The target is a bacterial LuxR family transcriptional regulator.

Target sequence: MSSNDSPPQQGGRSRRSELKQAYKEKPPPMGVFAVRNLASGKVLVGSSLNLPGALNRIRFELTTGIHRLYPALQEDWARHGADHFSFETLDVLAPPEEPGVDPKEELRVLEALWLERLRPYGEAGYNAAPPG

Starting nanobody, numbered sequentially along the chain: DVQLVESGGGLVQPGGSLRLSCAASGFTFGIDSMSWFRQAPGKEREFIGAIYVTSGSPYYADSEKGRFTISRDNSKNTLYLQMNSLRPEDTAVYYCAAATRAGPFKTEWFDYWGQGTLVTVSS

Modelled complex:
Amino acid sequence: MSSNDSPPQQGGRSRRSELKQAYKEKPPPMGVFAVRNLASGKVLVGSSLNLPGALNRIRFELTTGIHRLYPALQEDWARHGADHFSFETLDVLAPPEEPGVDPKEELRVLEALWLERLRPYGEAGYNAAPPG
Amino acid sequence: DVQLVESGGGLVQPGGSLRLSCAASGFTFGIDSMSWFRQAPGKEREFIGAIYVTSGSPYYADSEKGRFTISRDNSKNTLYLQMNSLRPEDTAVYYCAAATRAGPFKTEWFDYWGQGTLVTVSS
């Protein structure tokens, strides 16, 4: 009576169908993003396996005042407002050619290249400077 | 590496308009932003505005809002400055600059500079 194959919880079956439908659609792009303070030139660089999701989450956190990972960014957002910031895709990582290959290492390398290019530390950005 | 060449300067009457161009060539892949600066006689080089290459988002110095528009043609690697309602105080050498990294809009943060184009606003 309690298995997923016995009388189903209506919400559970419907949710599983919705997830299967979403899986058949195009997967979201992955890659490297930036959040820029347009007035100061400061930038935050990050990466995600789901770029639209990460940018939406960061925007939501900054707008509601709950962004804790980069407190200087939250402070500047509160001071200047959303209109002074841009959310950008810097680079897109092509999906692996072979199914099941985990792209996390390639993504880490791509992010590192952008961190070295932009050097978003101190006056240039919000990222924590690497040791040494 | 990267060469920047400004053009479009000249003599213009007060109230007139002028469009400056900055053609970028060489290894432009690494450019993060492009900017316009100007230097009036006897003054320090002054930031006008910038455009971020990846987003196309412009930013303008507060003193120049409303009269100047920055745009970029990605297919030609060309930055433009549209200047309207020109005044004698706009007389200056106008410079194009490019940065390969993030940072504030200060001259030392820009890696590449053009030779400049003279704009004279006079009756």

All the structures and binding effects described here come from computation rather than measurement.

The first mutant carries W109H, in the nanobody's CDR3 loop, and its predicted affinity is lower than that of the starting design. The tryptophan rests against A124 in a target loop, whereas histidine finds no lasting partner. The smaller ring probably cannot span the gap, and the starting design remains the current lead.

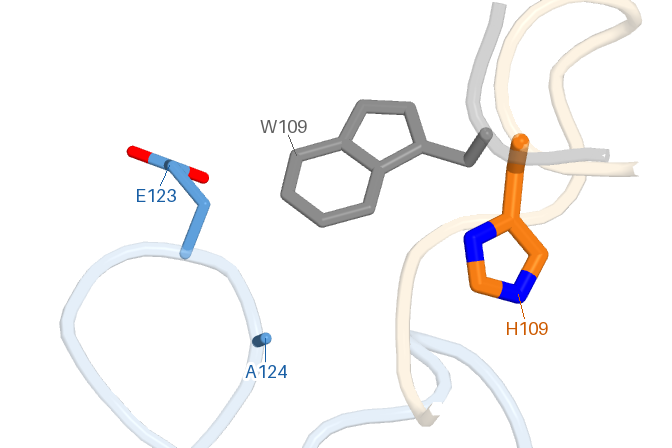
W109H beside target E123 and A124, with the old side chain in gray, the new one in orange and target residues in blue. Dashes in these pictures mark polar contacts in a single prediction; the discussion ignores those that don't recur across predictions.

With A102S, also in CDR3, predicted affinity falls sharply. The alanine sits against target V43, on a strand, while its backbone hydrogen-bonds to the backbone of target L118, in a helix. The serine mutant cannot be placed reliably on the target, so any explanation is an inference, but a hydroxyl may fit poorly into this snug, nonpolar spot.

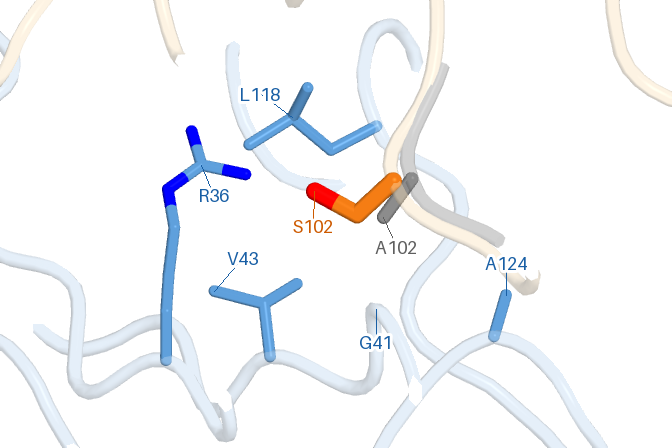
A102S laid onto the current lead's pose, with target R36, G41, V43, L118 and A124.

Next door, R101I is predicted to impair binding severely. The arginine lies against target L118 and R119, despite bringing its positive charge close to that of R119. Isoleucine would remove that repulsion, yet the mutant has no dependable bound structure. Arginine's long, flexible chain may offer a reach that a short, branched one lacks.

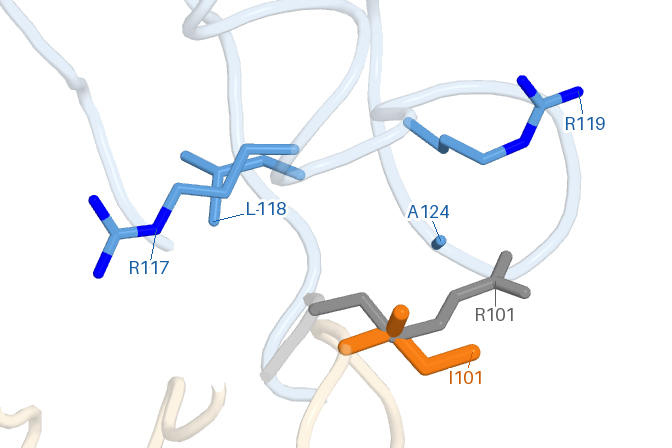
R101I with target R117, L118, R119 and A124.

A102Y puts an aromatic ring into CDR3, and predicted affinity is far lower. Where alanine tucks a methyl group against target V43, tyrosine needs much more room. How this mutant would sit is uncertain, but the ring could plausibly push the loop away from its backbone hydrogen bond with target L118.

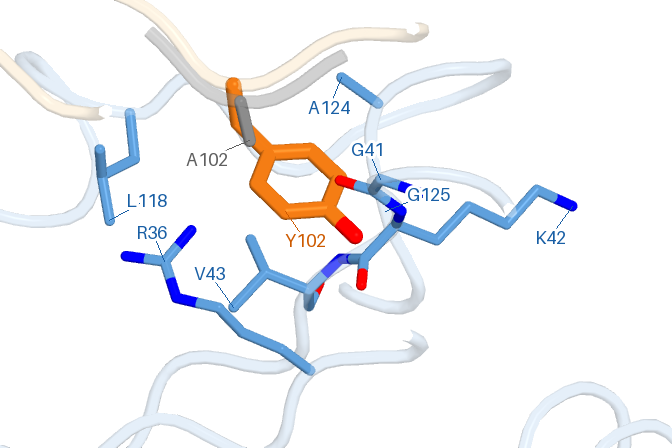
A102Y superimposed on the current lead's pose, among target R36, G41, K42, V43, L118, A124 and G125.

In CDR1, D32G brings a steep fall in predicted affinity. The aspartate forms a salt bridge with R36 on a target strand and also touches target L118. Glycine has no side chain for either job and makes the backbone more flexible, which may be why no convincing complex emerges.

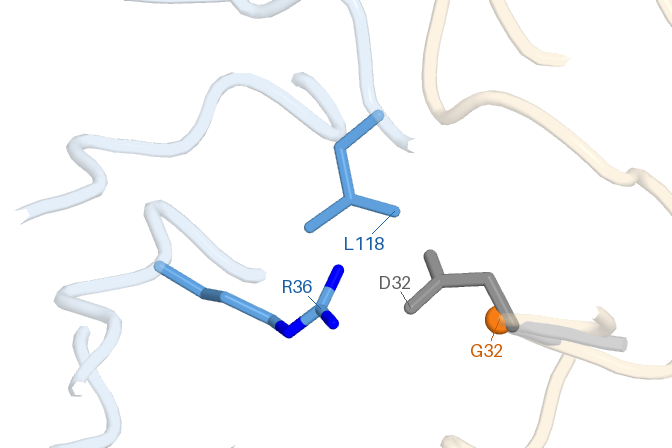
D32G laid onto the current lead's pose, with target R36 and L118.

The CDR2 change Y52E is predicted to impair binding greatly. Tyrosine lies against target R36 and L38, offering a broad surface to both. Glutamate might look like a partner for the arginine, but the mutant settles into no clear binding position. Losing the ring and placing a charge beside the greasy leucine are both likely costs.

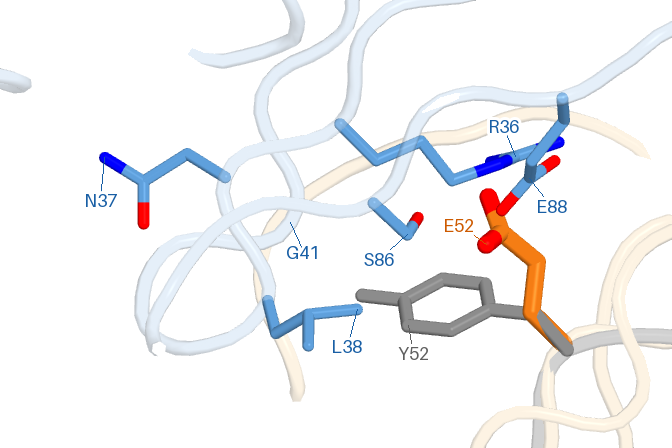
Y52E overlaid on the current lead's pose, with target R36, N37, L38, G41, S86 and E88.

Back in CDR3, R101T gives a much lower predicted affinity. Threonine is small and polar, and the model cannot say with confidence where this mutant sits. Like isoleucine, it branches close to the backbone and is probably too short to reproduce the way arginine lies along target L118 and R119.

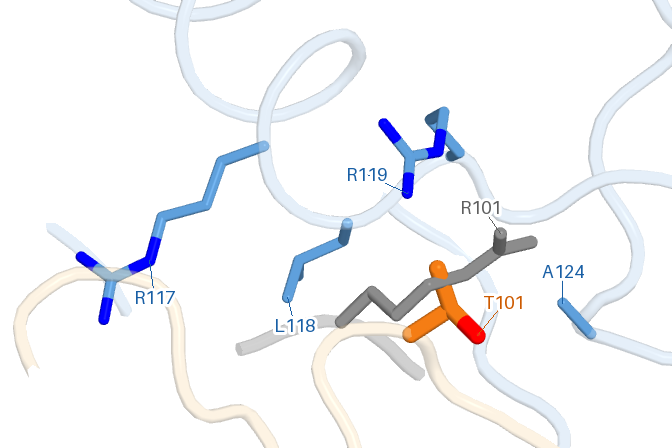
R101T alongside target R117, L118, R119 and A124.

Predicted affinity also falls a long way with D32T in CDR1. Threonine is close to aspartate in size and can form hydrogen bonds, but it has no charge to pair with target R36. No trustworthy bound arrangement is found. Together with the glycine result, this suggests that the salt bridge matters more than simply filling the space.

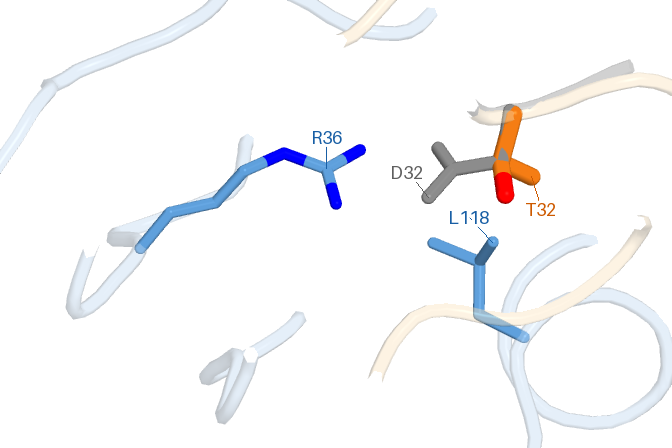
D32T placed on the current lead's pose, next to target R36 and L118.

P58T changes CDR2, and predicted affinity rises sharply. The proline has no stable contact with the target, and threonine only grazes target L38. Elsewhere, binder R101 gains a hydrogen bond to the backbone of target R119, while binder T54 loses one to target E88. These contacts hardly explain so large an effect; perhaps removing proline's backbone constraint lets the nanobody seat itself better. The P58T mutant becomes the current lead.

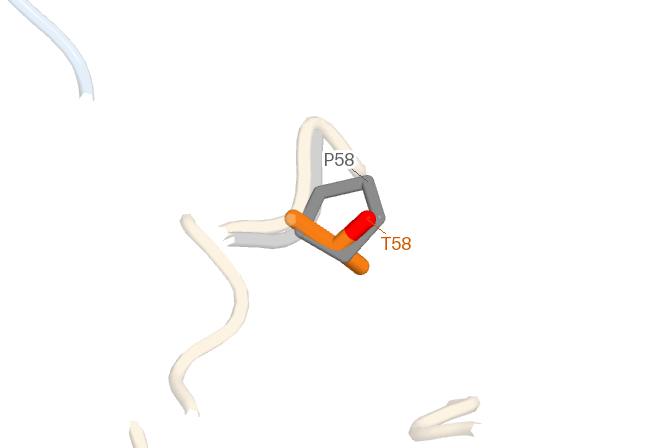
P58T in close-up, with no target residue near enough to be drawn.

Adding F105Y in CDR3 is predicted to improve binding greatly. Phenylalanine merely brushes target L38, A39 and G41. Tyrosine hydrogen-bonds to the backbone of L38 and settles against L38 and G41, so the added hydroxyl seems to anchor a previously loose ring. In CDR2, binder S57 now meets target L38, and binder Y59 reaches target H84. The current lead becomes P58T/F105Y.

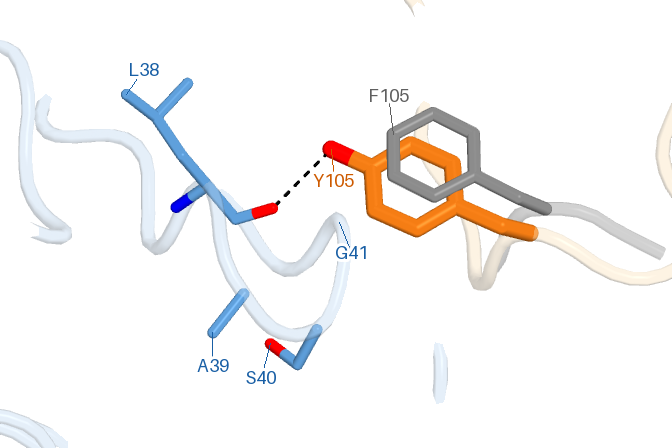
F105Y with target L38, A39, S40 and G41.

On that background, F29S in CDR1 leaves predicted affinity about the same. Phenylalanine makes only glancing contact with R117 in a target helix, and the serine mutant forms a backbone-mediated hydrogen bond with that residue. The ring appears to contribute little, and the new bond brings no clear advantage, so the change is not carried forward.

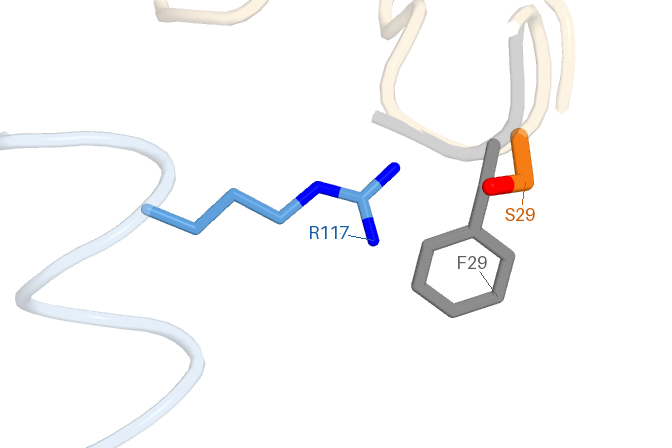
F29S next to target R117.

With G103E in CDR3, predicted affinity is far lower than the current lead's. The glycine lies close enough to target G41 for their backbones to hydrogen-bond. The glutamate mutant yields no reliable complex, possibly because such a close approach leaves no room for a side chain, or because the loop needs a bend that glycine adopts most easily.

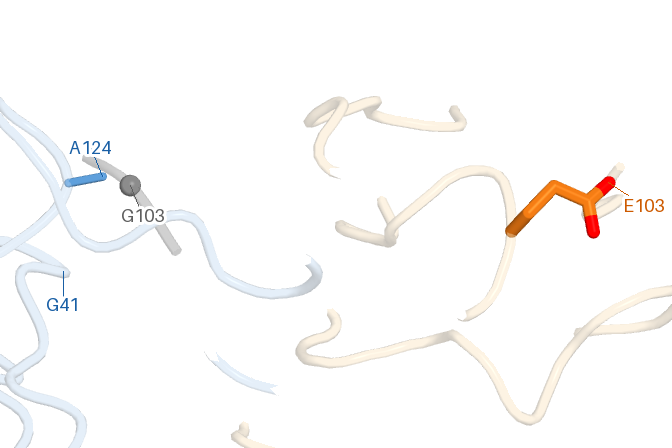
G103E laid onto the current lead's pose, with target G41 and A124.

One residue earlier, A102L is predicted to impair binding severely. Leucine is nonpolar, which in principle suits target V43 and L118, yet alanine's close fit gives way to an uncertain placement. Serine, tyrosine and leucine differ widely in chemistry but are all larger than alanine, which points to space as the likely constraint.

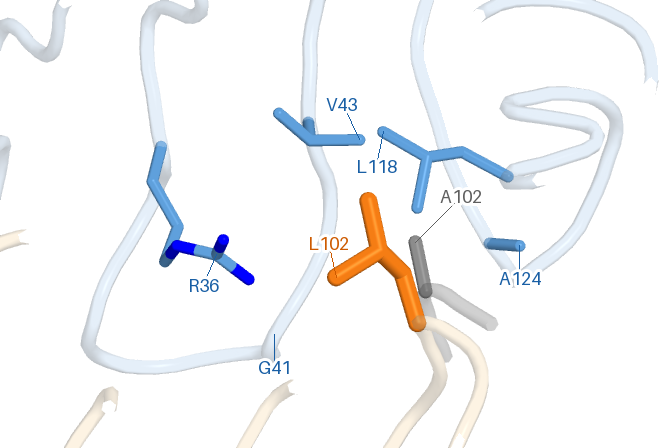
A102L among target R36, G41, V43, L118 and A124.

Predicted affinity falls with S55V in CDR2. Serine both touches and hydrogen-bonds to E88 on a target strand. Valine keeps the touch but cannot make the bond, and binder Y105 also loses its contact with target G41. The acidic neighbor seems to favor a polar partner at this position.

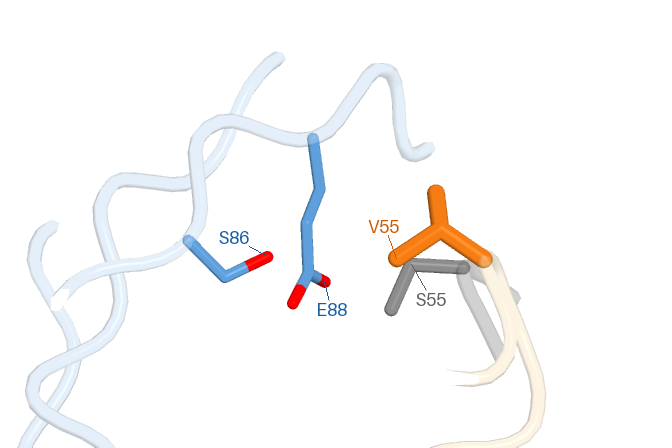
S55V with target S86 and E88.

The CDR1 mutant D32L has a much lower predicted affinity. Leucine rests against target R36 and L118, but the salt bridge is gone. The effects spread to CDR3: binder R101 loses its contact with target L118 and its hydrogen bond to target R119, and binder A102 loses its backbone bond to L118. A new salt bridge between binder K106 and target E123 does not compensate. As with glycine and threonine, the missing negative charge is the likely cause.

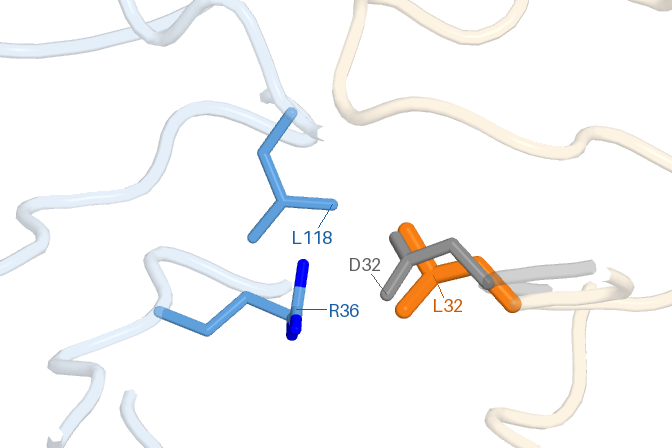
D32L beside target R36 and L118.

S55N, in CDR2, makes little difference to predicted affinity. Asparagine stays against target E88 but hydrogen-bonds to target S86 instead, and binder S57 gains a bond to S86 as well. Set beside the valine result, this suggests that hydrogen bonding to the strand is useful, with some freedom over the partner. The current lead keeps its serine.

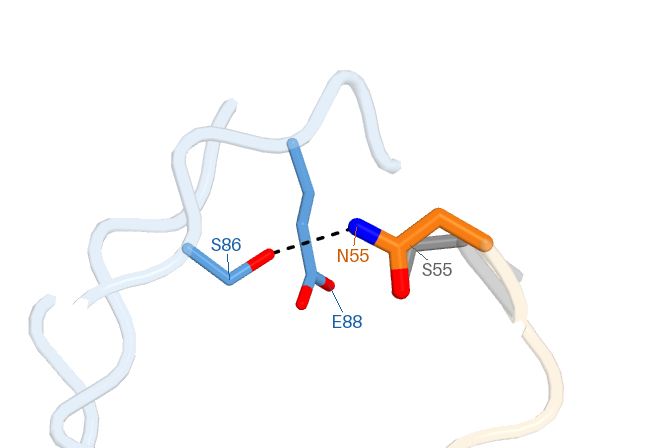
S55N alongside target S86 and E88.

Predicted affinity is essentially unchanged by W109Y in CDR3. In the current lead, tryptophan covers target E123 and A124. Tyrosine gives up A124 but stays against E123 and hydrogen-bonds to it. Binder K106 also forms a salt bridge with E123, and binder A102 gains contact with target L118. These gains apparently balance the loss, with tyrosine reaching a loop that the shorter histidine misses. The tryptophan is retained.

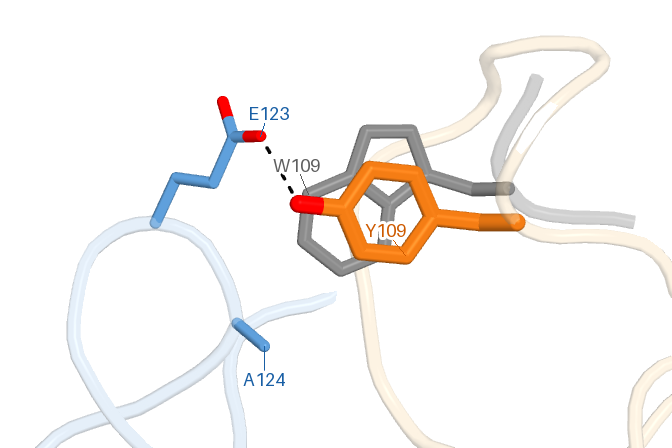
W109Y with target E123 and A124.

Y52V, in CDR2, is predicted to impair binding. Valine still meets target R36 but no longer reaches target L38, and binder Y105 slips away from target G41. A small hydrophobic side chain seems able to do only part of the work of tyrosine's broad ring, so the current lead stands.

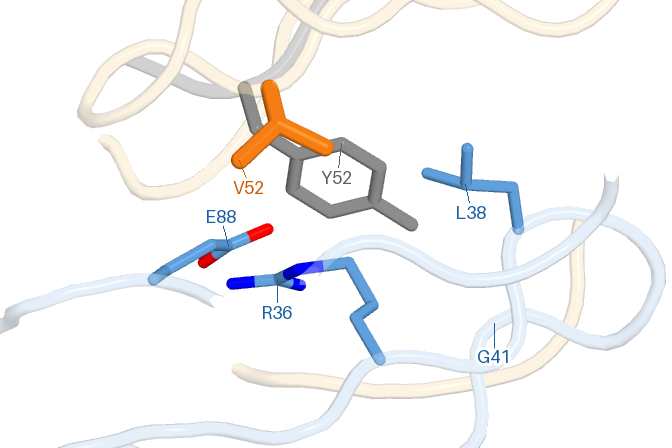
Y52V with target R36, L38, G41 and E88.

The best design of the series is P58T/F105Y, with a confidently modelled interface and a far higher predicted affinity than the starting nanobody.

Final sequence: DVQLVESGGGLVQPGGSLRLSCAASGFTFGIDSMSWFRQAPGKEREFIGAIYVTSGSTYYADSEKGRFTISRDNSKNTLYLQMNSLRPEDTAVYYCAAATRAGPYKTEWFDYWGQGTLVTVSS

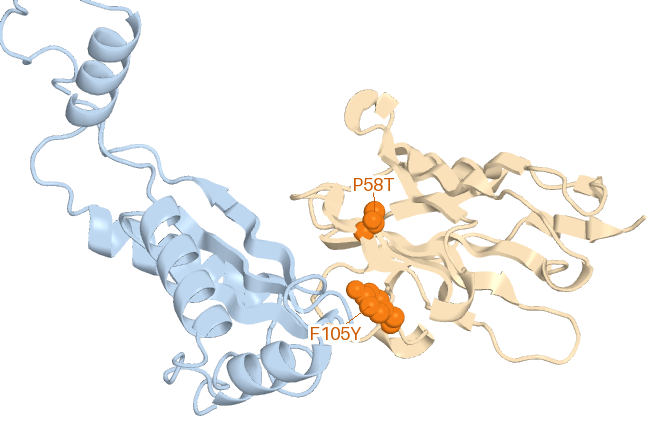
The whole final complex, with the target in pale blue, the binder in pale orange and the side chains changed by P58T/F105Y as orange spheres.

Against this target, the predictions favor a CDR3 that comes close enough to bond with the target's backbone. That calls for alanine at binder position 102, beside target V43 and L118, and glycine at 103, against target G41. Around these small residues, a long arginine at 101 lies along target L118 and R119, and a tyrosine at 105 hydrogen-bonds to the backbone of target L38. Binder position 109 suits a large aromatic, tryptophan or tyrosine, that can reach the target loop around E123.

In the binder's other loops, the predictions favor aspartate at 32 to pair with target R36, tyrosine at 52 to span target R36 and L38, and serine or asparagine at 55 to hydrogen-bond with target E88 or S86. Binder T54, whose bond to target E88 is present again in the final model, joins S57 and Y59 in completing the CDR2 surface, though none of these is varied here. Threonine is strongly preferred to proline at 58, despite little direct contact. The changes to avoid are added bulk at 102 or 103, loss of the negative charge at 32, short branched residues at 101, loss of the ring at 52, a nonpolar residue at 55 and a small ring at 109.